The target is the endodeoxyribonuclease RusA from Leptospirillum ferriphilum.

Target sequence: MIRFFVAGTPIPKGRPRMTRTGHAYTPQKTRTYESKLAFFGSREMTGKPPLECPLQVDLMVVLPIPESWSRKKKAEALACKILPTGRKDLDNFVKILDGLNGIVWKDDGQICALSARKVYGEIPGLHIVIEEYLS

Starting nanobody, numbered sequentially along the chain: QVQLVESGGGLVQAGGTLKLSCAASGSISSLMRMAWYRQAPGKQRELVASINFDGRTNYADSVKGRFTISKDNAENTLYLRMNSLKPEDTAVYYCKALELPGRDSYEYWGQGTQVTVSS

In silico complex, binder last:
């Protein structure tokens, strides 16, 4: 089991942008966050090679609770009774896992089962748990 | 902080059934994973079964088809239904919760409940 946390408000995968010559490129915010993800993933591997087996992956996207909310509303958010429904789409957070290719796993095509959830929490970040998938 | 309390252990004849419960002091719906582990005397603690926040389960080969892990988010309780019990299932069974707050990971363990299967 490989598990780690990437601190800070999660940044979802941004849309590719185009150069003047028509080449697609990844926006700077996306590249910076993918590099941060890669750093924490590499540290957890402790020099082990990338996994090559079929994988199951659990992703928890923790978004900050608005400071303007009452104590009661914050408590409801922590209890998952209030969920984040804003613009940050969960599928774009899943796409940021491409930053782990060649580091934690050889290719994200190895992911045979994926669970992802977006919640509020006191400490924003990405929680990632990776195991061999045993069907 | 999550406190876990196991119950439902005891003495049972081979082929029998037990249901273990693990009551949590807080909401389990936000936990990344919950699991049952067991430890027989003189052996290492081993994973029996796990369940993630989406309800995806994982079982040790030795218990597949005999044991069922489940959870009740409304009651904040994890379960293990153990069918077709064998003497080799004799162990202390532990409830585990994985909470990943901030940069630290927290594993919370219960005190354990004894299961003894007589031949």

Every structure and binding outcome here is a computed prediction, and none has been measured.

If we introduce Ser30→Phe into the nanobody's CDR1, we see tighter predicted binding. The serine only grazes the target's Met60 and Cys80, whereas the phenylalanine rests against both and against Arg117. A broad ring suits these sulfur-containing side chains, and its extra nonpolar contact probably outweighs some losses nearby, including a backbone hydrogen bond from binder Ser29 to target Arg117. This variant becomes the working design.

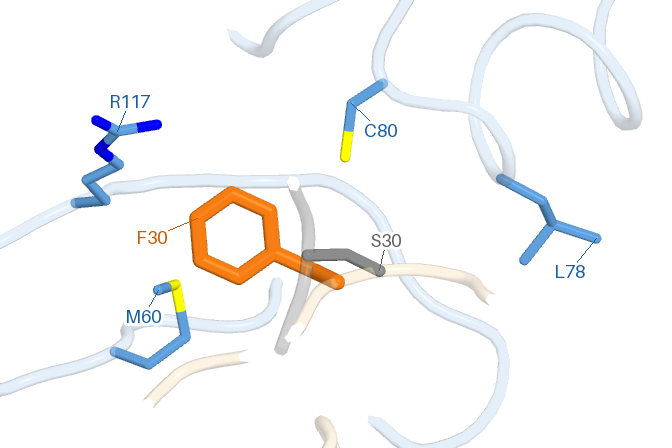
Ser30→Phe beside Met60, Leu78, Cys80 and Arg117, with the old side chain in gray, the new one in orange and target residues in blue. These views use one predicted model apiece and draw its polar contacts as dashes; the text goes by what most predictions agree on, which may be fewer bonds.

Following Met32→Tyr in CDR1, Tyr59→Leu in CDR2 and Glu107→Tyr in CDR3, the modelled complex is far less stable. Met32 ordinarily lies against the target's Met60 and His127, Glu107 forms a salt bridge with target Arg3, and Tyr59 just brushes target Leu134. The variant has no reliable pose. A rigid ring at 32 or the lost charge pair could be responsible, but the effects cannot be separated, and all three swaps are dropped.

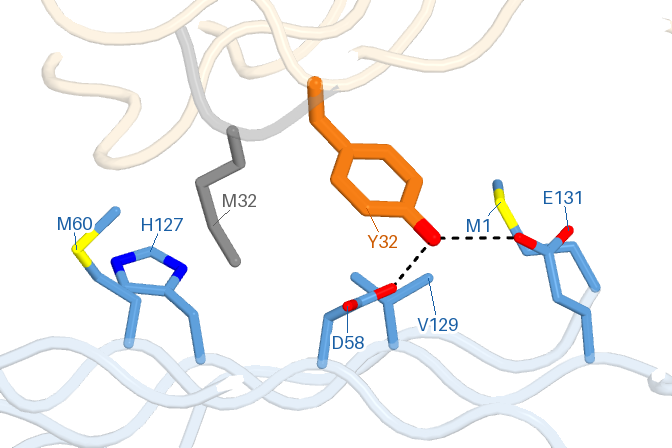
Met32→Tyr among the target's Asp58, Met60, His127 and Val129.

For predicted binding, Arg56→Lys in CDR2 is harmful. The arginine hydrogen-bonds to the target's Gln56 and Ser115, pairs with its Asp58 and leans on its Ala113. Lysine only skims this patch, and new contacts elsewhere do not compensate. It may be a poor compromise, bringing a long, charged side chain to the interface without the bonds that repay it for shedding water. The working design keeps its arginine.

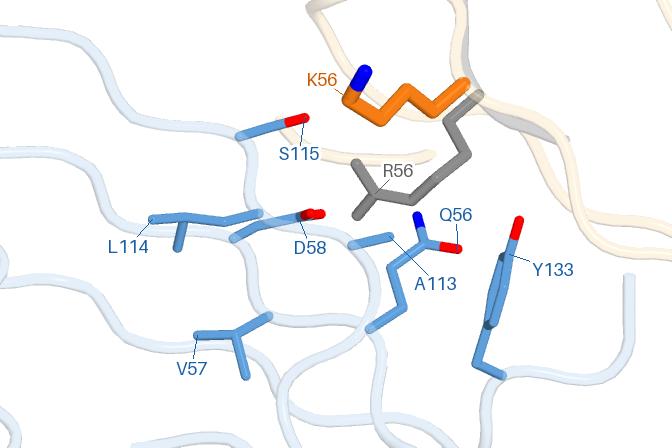
Arg56→Lys near the target's Gln56, Asp58, Ala113 and Ser115.

Benchmarked against the working design, a variant combining Ser29→Asn in CDR1, Arg56→Lys and Leu100→Asp in CDR3 ranks far lower for predicted binding. It cannot be placed on the target with confidence. Ser29 has no consistent contact to lose, but the lysine is already unfavorable alone, and aspartate puts a charge where Leu100 meets the target's nonpolar Met60. That mismatch plausibly adds to the damage. None of the swaps is kept.

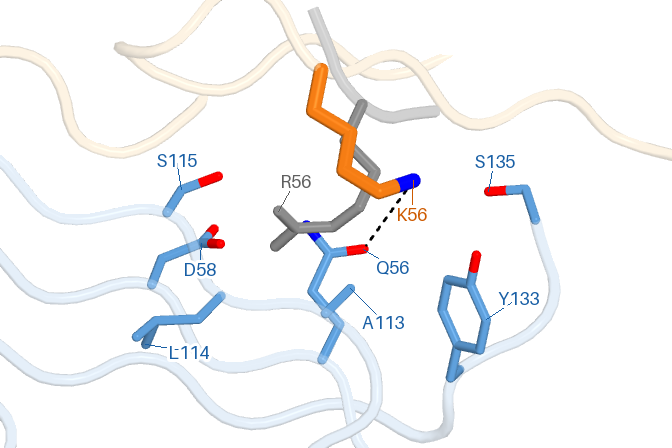
Arg56→Lys, one of three swaps in this design, with the target's Gln56, Asp58 and Ser115.

With Arg103→Lys in CDR3, predicted binding holds about steady. The arginine makes only glancing contact with the target's Ile123, while the lysine forms a salt bridge with neighboring Glu122. Charge pairs exposed to water often contribute little, which may be why this one brings no clear advantage. The working design is unchanged.

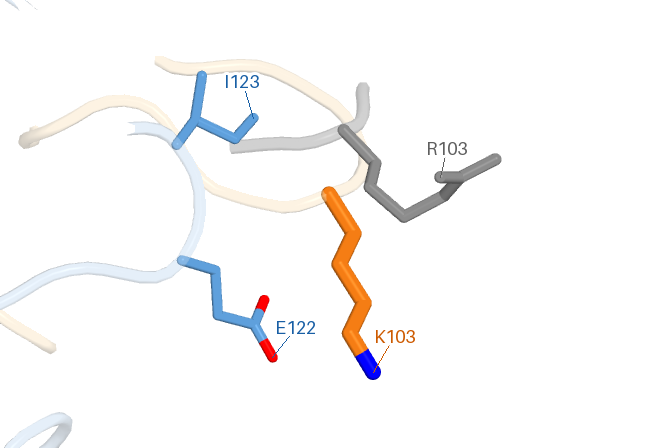
Arg103→Lys beside the target's Glu122 and Ile123.

After Leu98→Lys in CDR3, the complex is predicted to be much less stable. Leucine sits against the target's Arg3, whose long side chain offers a partly nonpolar surface. With lysine, no dependable pose emerges. The likely difficulty is that a compact hydrophobic contact gives way to a positive charge beside another positive charge, and Leu98 stays.

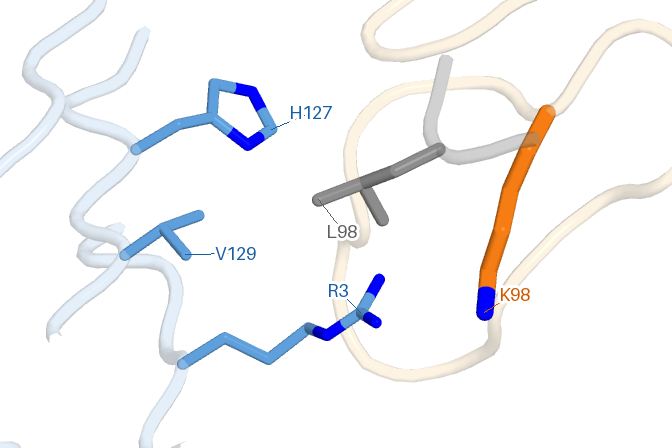
Leu98→Lys near the target's Arg3, His127 and Val129.

The swap Arg56→Val is beneficial for predicted binding. Valine gives up the arginine's hydrogen bonds and salt bridge, and only lightly touches the target's Gln56, Ala113, Ser115 and Tyr133. Meanwhile, binder Asn58 gains a hydrogen bond to the backbone of target Glu132 and a contact with Tyr133, and binder Met32 reaches target Val129.

The arginine's bonds are therefore dispensable. A short, uncharged residue may let its neighbors settle without the cost of accommodating a charge. This remains an inference, since the lysine variant gains some of the same contacts and still fares worse. Val56 joins Phe30 in the working design.

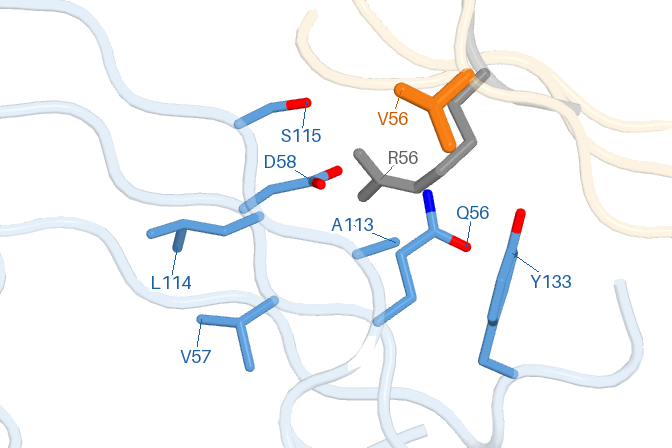
Arg56→Val with the target's Gln56, Ala113, Ser115 and Tyr133.

Compared with this working design, the Leu98→Trp variant ranks far lower for predicted binding. Leucine now fits against both Arg3 and Val129 of the target, and replacing it leaves the pose uncertain. Tryptophan is hydrophobic but much larger. Together with the lysine result, this suggests a site that needs modest size as well as nonpolar character, and leucine is retained.

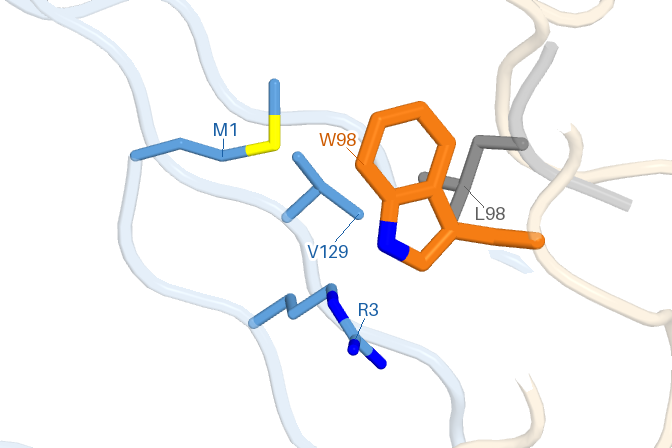
Leu98→Trp beside the target's Met1, Arg3 and Val129.

If we introduce Tyr59→Ile, we see essentially unchanged predicted binding. Tyrosine barely reaches Leu134 and Ser135 at the target's C-terminus, while the isoleucine variant makes a backbone hydrogen bond to Ser135. Such a bond needs no particular side chain, and the ring appears to contribute little at this edge of the interface. The swap is set aside.

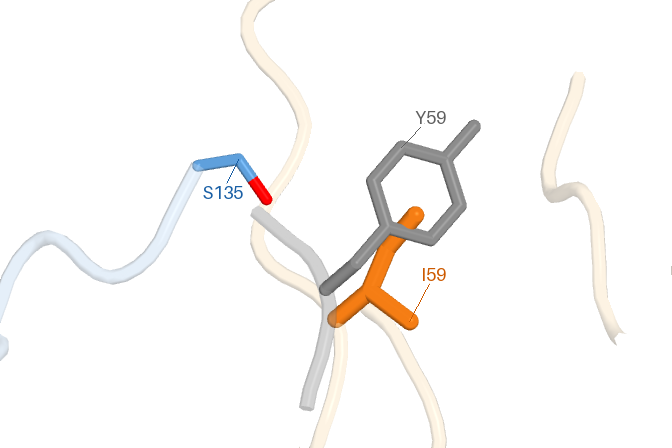
Tyr59→Ile next to the target's Ser135.

Following Met32→Phe, Phe53→Tyr in CDR2 and Arg103→Ala, the modelled complex is far less stable. No trustworthy pose remains, and three sets of contacts are at stake. Met32 lies on the target's His127 and Val129, Phe53 spreads over its Asp58, Met60 and Ser115 to Arg117, and Arg103 now rests on its Phe5 and Ile123. A ring at 32 or an added hydroxyl at 53 could crowd the interface, while alanine would lose reach. The cause is unresolved, and the design is discarded.

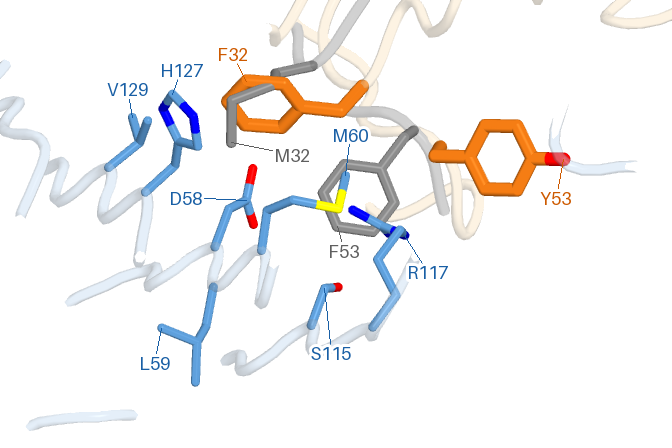
Met32→Phe and Phe53→Tyr over the target's Asp58, Met60, Arg117, His127 and Val129.

On its own, Phe53→Gly is very harmful to predicted binding. The phenylalanine covers the target's Asp58, Met60, Ser115, Ala116 and Arg117, with a backbone hydrogen bond to the last of these. Glycine retains only a faint contact with Arg117, and gains at binder positions 30 and 59 do not make up the difference. The ring seems to be an anchor spanning neighboring target strands, and it stays.

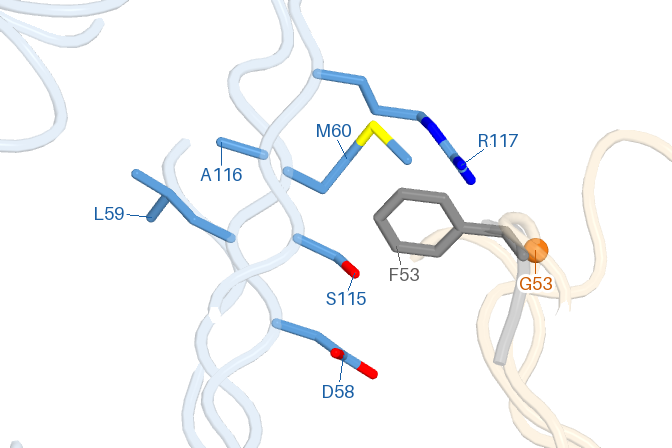
Phe53→Gly facing the target's Asp58, Met60, Ser115, Ala116 and Arg117.

Set against the working design, a variant with Asn52→Phe in CDR2, Val56→Ile and Arg103→Ile ranks far lower for predicted binding. Its position on the target is unresolved. Asn52 normally hydrogen-bonds to the target's Asp58 and Ser115, which a bulky phenylalanine side chain cannot do. This is a plausible cause, although the larger residue at 56 and the altered contact of 103 with target Phe5 and Ile123 may also matter. All three swaps are dropped.

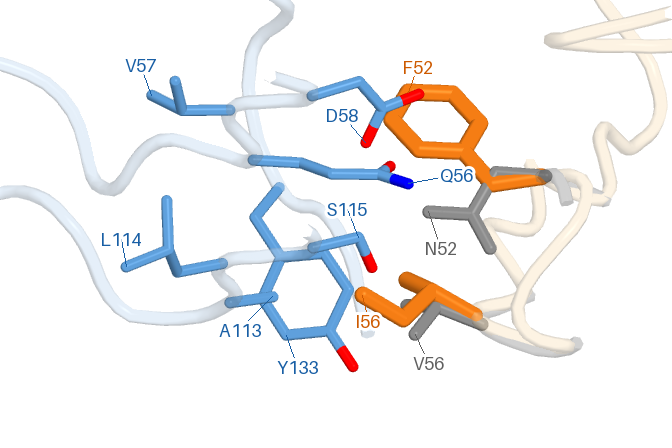
Asn52→Phe and Val56→Ile, laid onto the earlier design's pose, near the target's Gln56, Asp58 and Ser115.

If we introduce Tyr59→Ile together with Pro101→Ala and Arg103→Lys in CDR3, we see much tighter predicted binding. The swapped residues themselves gain no contacts. Ile59 only brushes the target's C-terminus, position 101 has no steady partner before or after, and Lys103 keeps target Phe5 but leaves Ile123. Elsewhere, binder Arg33 meets target Met1, and binder Asn58 adds contact with target Leu134 and a hydrogen bond to the backbone of Ser135. Binder Met32 loses target His127, and binder Phe53 loses its backbone bond to target Arg117.

The swaps at 59 and 103 are each neutral alone, the latter in an earlier background. Removing the proline might let CDR3 relax, but that swap is not tested separately, so the gain belongs to the combination. All three enter the working design.

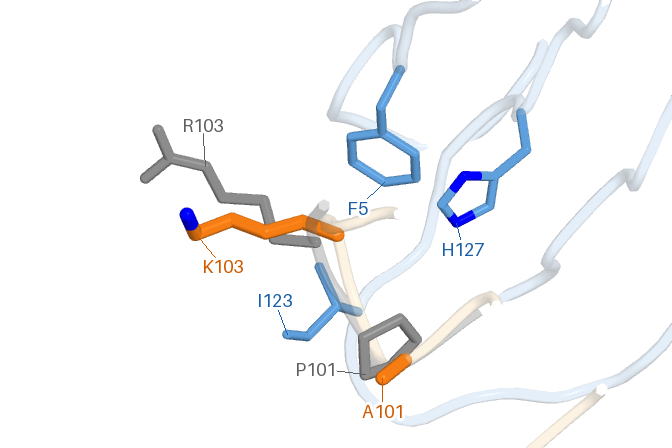
Arg103→Lys and Pro101→Ala near the target's Phe5, Ile123 and His127.

After Arg33→Glu in CDR1, the complex is predicted to be far less stable. The arginine forms salt bridges with the target's Asp58 and Glu131 and lies against its Met1. Glutamate would face both acids with another negative charge, and this repulsion probably explains why no convincing pose is found. Arg33 is kept.

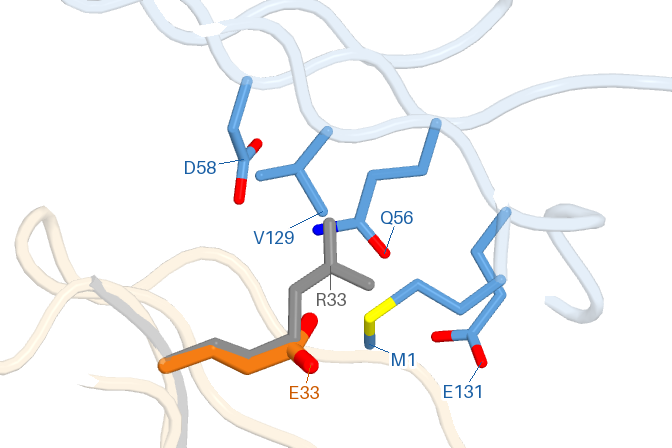
Arg33→Glu, laid onto the earlier design's pose, beside the target's Met1, Asp58 and Glu131.

For predicted binding, the combination of Met32→Tyr, Val56→Thr and Leu100→Thr is strongly harmful. It yields no credible pose. In the working design, Met32 nestles against the target's Asp58, Leu59, Met60 and Val129, Leu100 covers its Met60 and His127, and Val56 makes only light contacts. Every design with an aromatic residue at 32 or a polar one at 100 fares badly, which suggests that this patch prefers aliphatic partners, though each also carries other swaps. These swaps are not adopted.

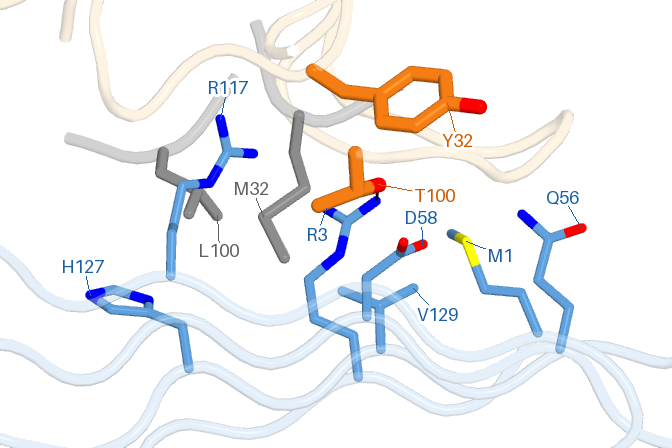
Met32→Tyr and Leu100→Thr near the target's Arg3, Asp58, His127 and Val129.

Benchmarked against the working design, the Gly102→Pro variant in CDR3 ranks about equally for predicted binding. Glycine's backbone hydrogen bond to the target's His127 gives way to proline resting on target Ile123. Binder Lys103 also reaches Ile123, and binder Phe53 recovers its backbone bond to target Arg117. The gains and the loss appear to balance, and glycine stays.

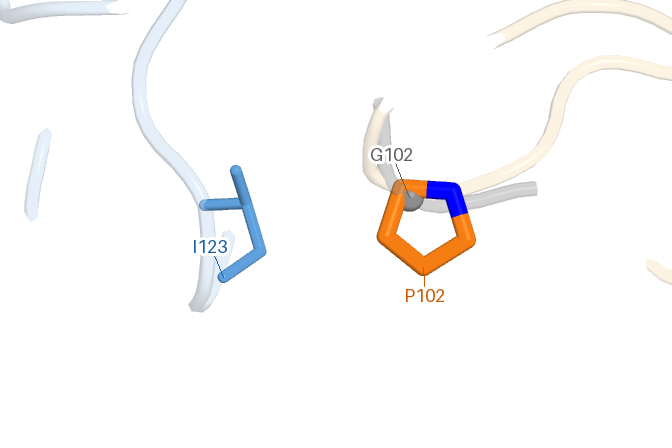
Gly102→Pro beside the target's Ile123.

The best design overall carries Ser30→Phe, Arg56→Val, Tyr59→Ile, Pro101→Ala and Arg103→Lys. It is predicted to bind far better than the starting nanobody, with a confidently modelled interface.

Final sequence: QVQLVESGGGLVQAGGTLKLSCAASGSISFLMRMAWYRQAPGKQRELVASINFDGVTNIADSVKGRFTISKDNAENTLYLRMNSLKPEDTAVYYCKALELAGKDSYEYWGQGTQVTVSS

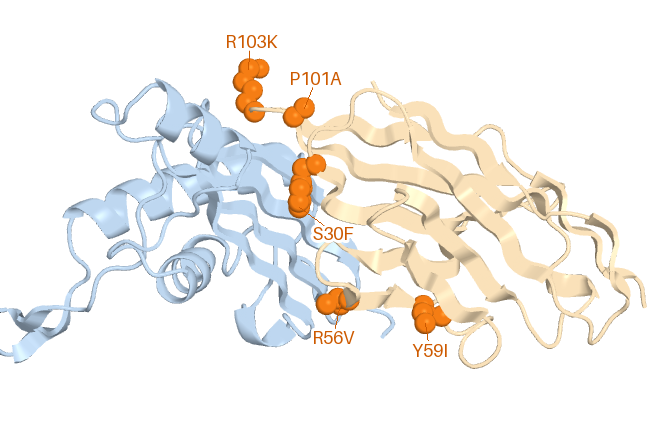
The final complex, with the target in pale blue, the binder in pale orange and side chains that differ from the start as orange spheres.

On this target, the predictions favor a binder that covers the strands around Met60 and Val129 with well-fitted nonpolar side chains. That means aromatic rings at binder positions 30 and 53, a medium-sized leucine at 98 and, on less direct evidence, a flexible methionine at 32 and a leucine at 100.

Around this core, they favor complementary polar groups, most clearly a positive Arg33 facing the target's Asp58 and Glu131. The best model also pairs binder Asn52 with target Asp58 and Ser115, binder Asp54 with target Arg117, and binder Glu107 with target Arg3, while binder Asn58 and framework Lys64 hold the target's C-terminal tail. None of these latter contacts is tested by a single swap. Position 56 does better with a small valine than with either arginine or lysine. Positions 59 and 102 tolerate the single swaps tried, and Ile59, Ala101 and Lys103 are favored as a set.

The predictions argue against a negative charge at 33, a positive charge or a large ring at 98, and removal of the ring at 53. More tentatively, they also disfavor aromatic residues at 32 and 52 and polar residues at 100.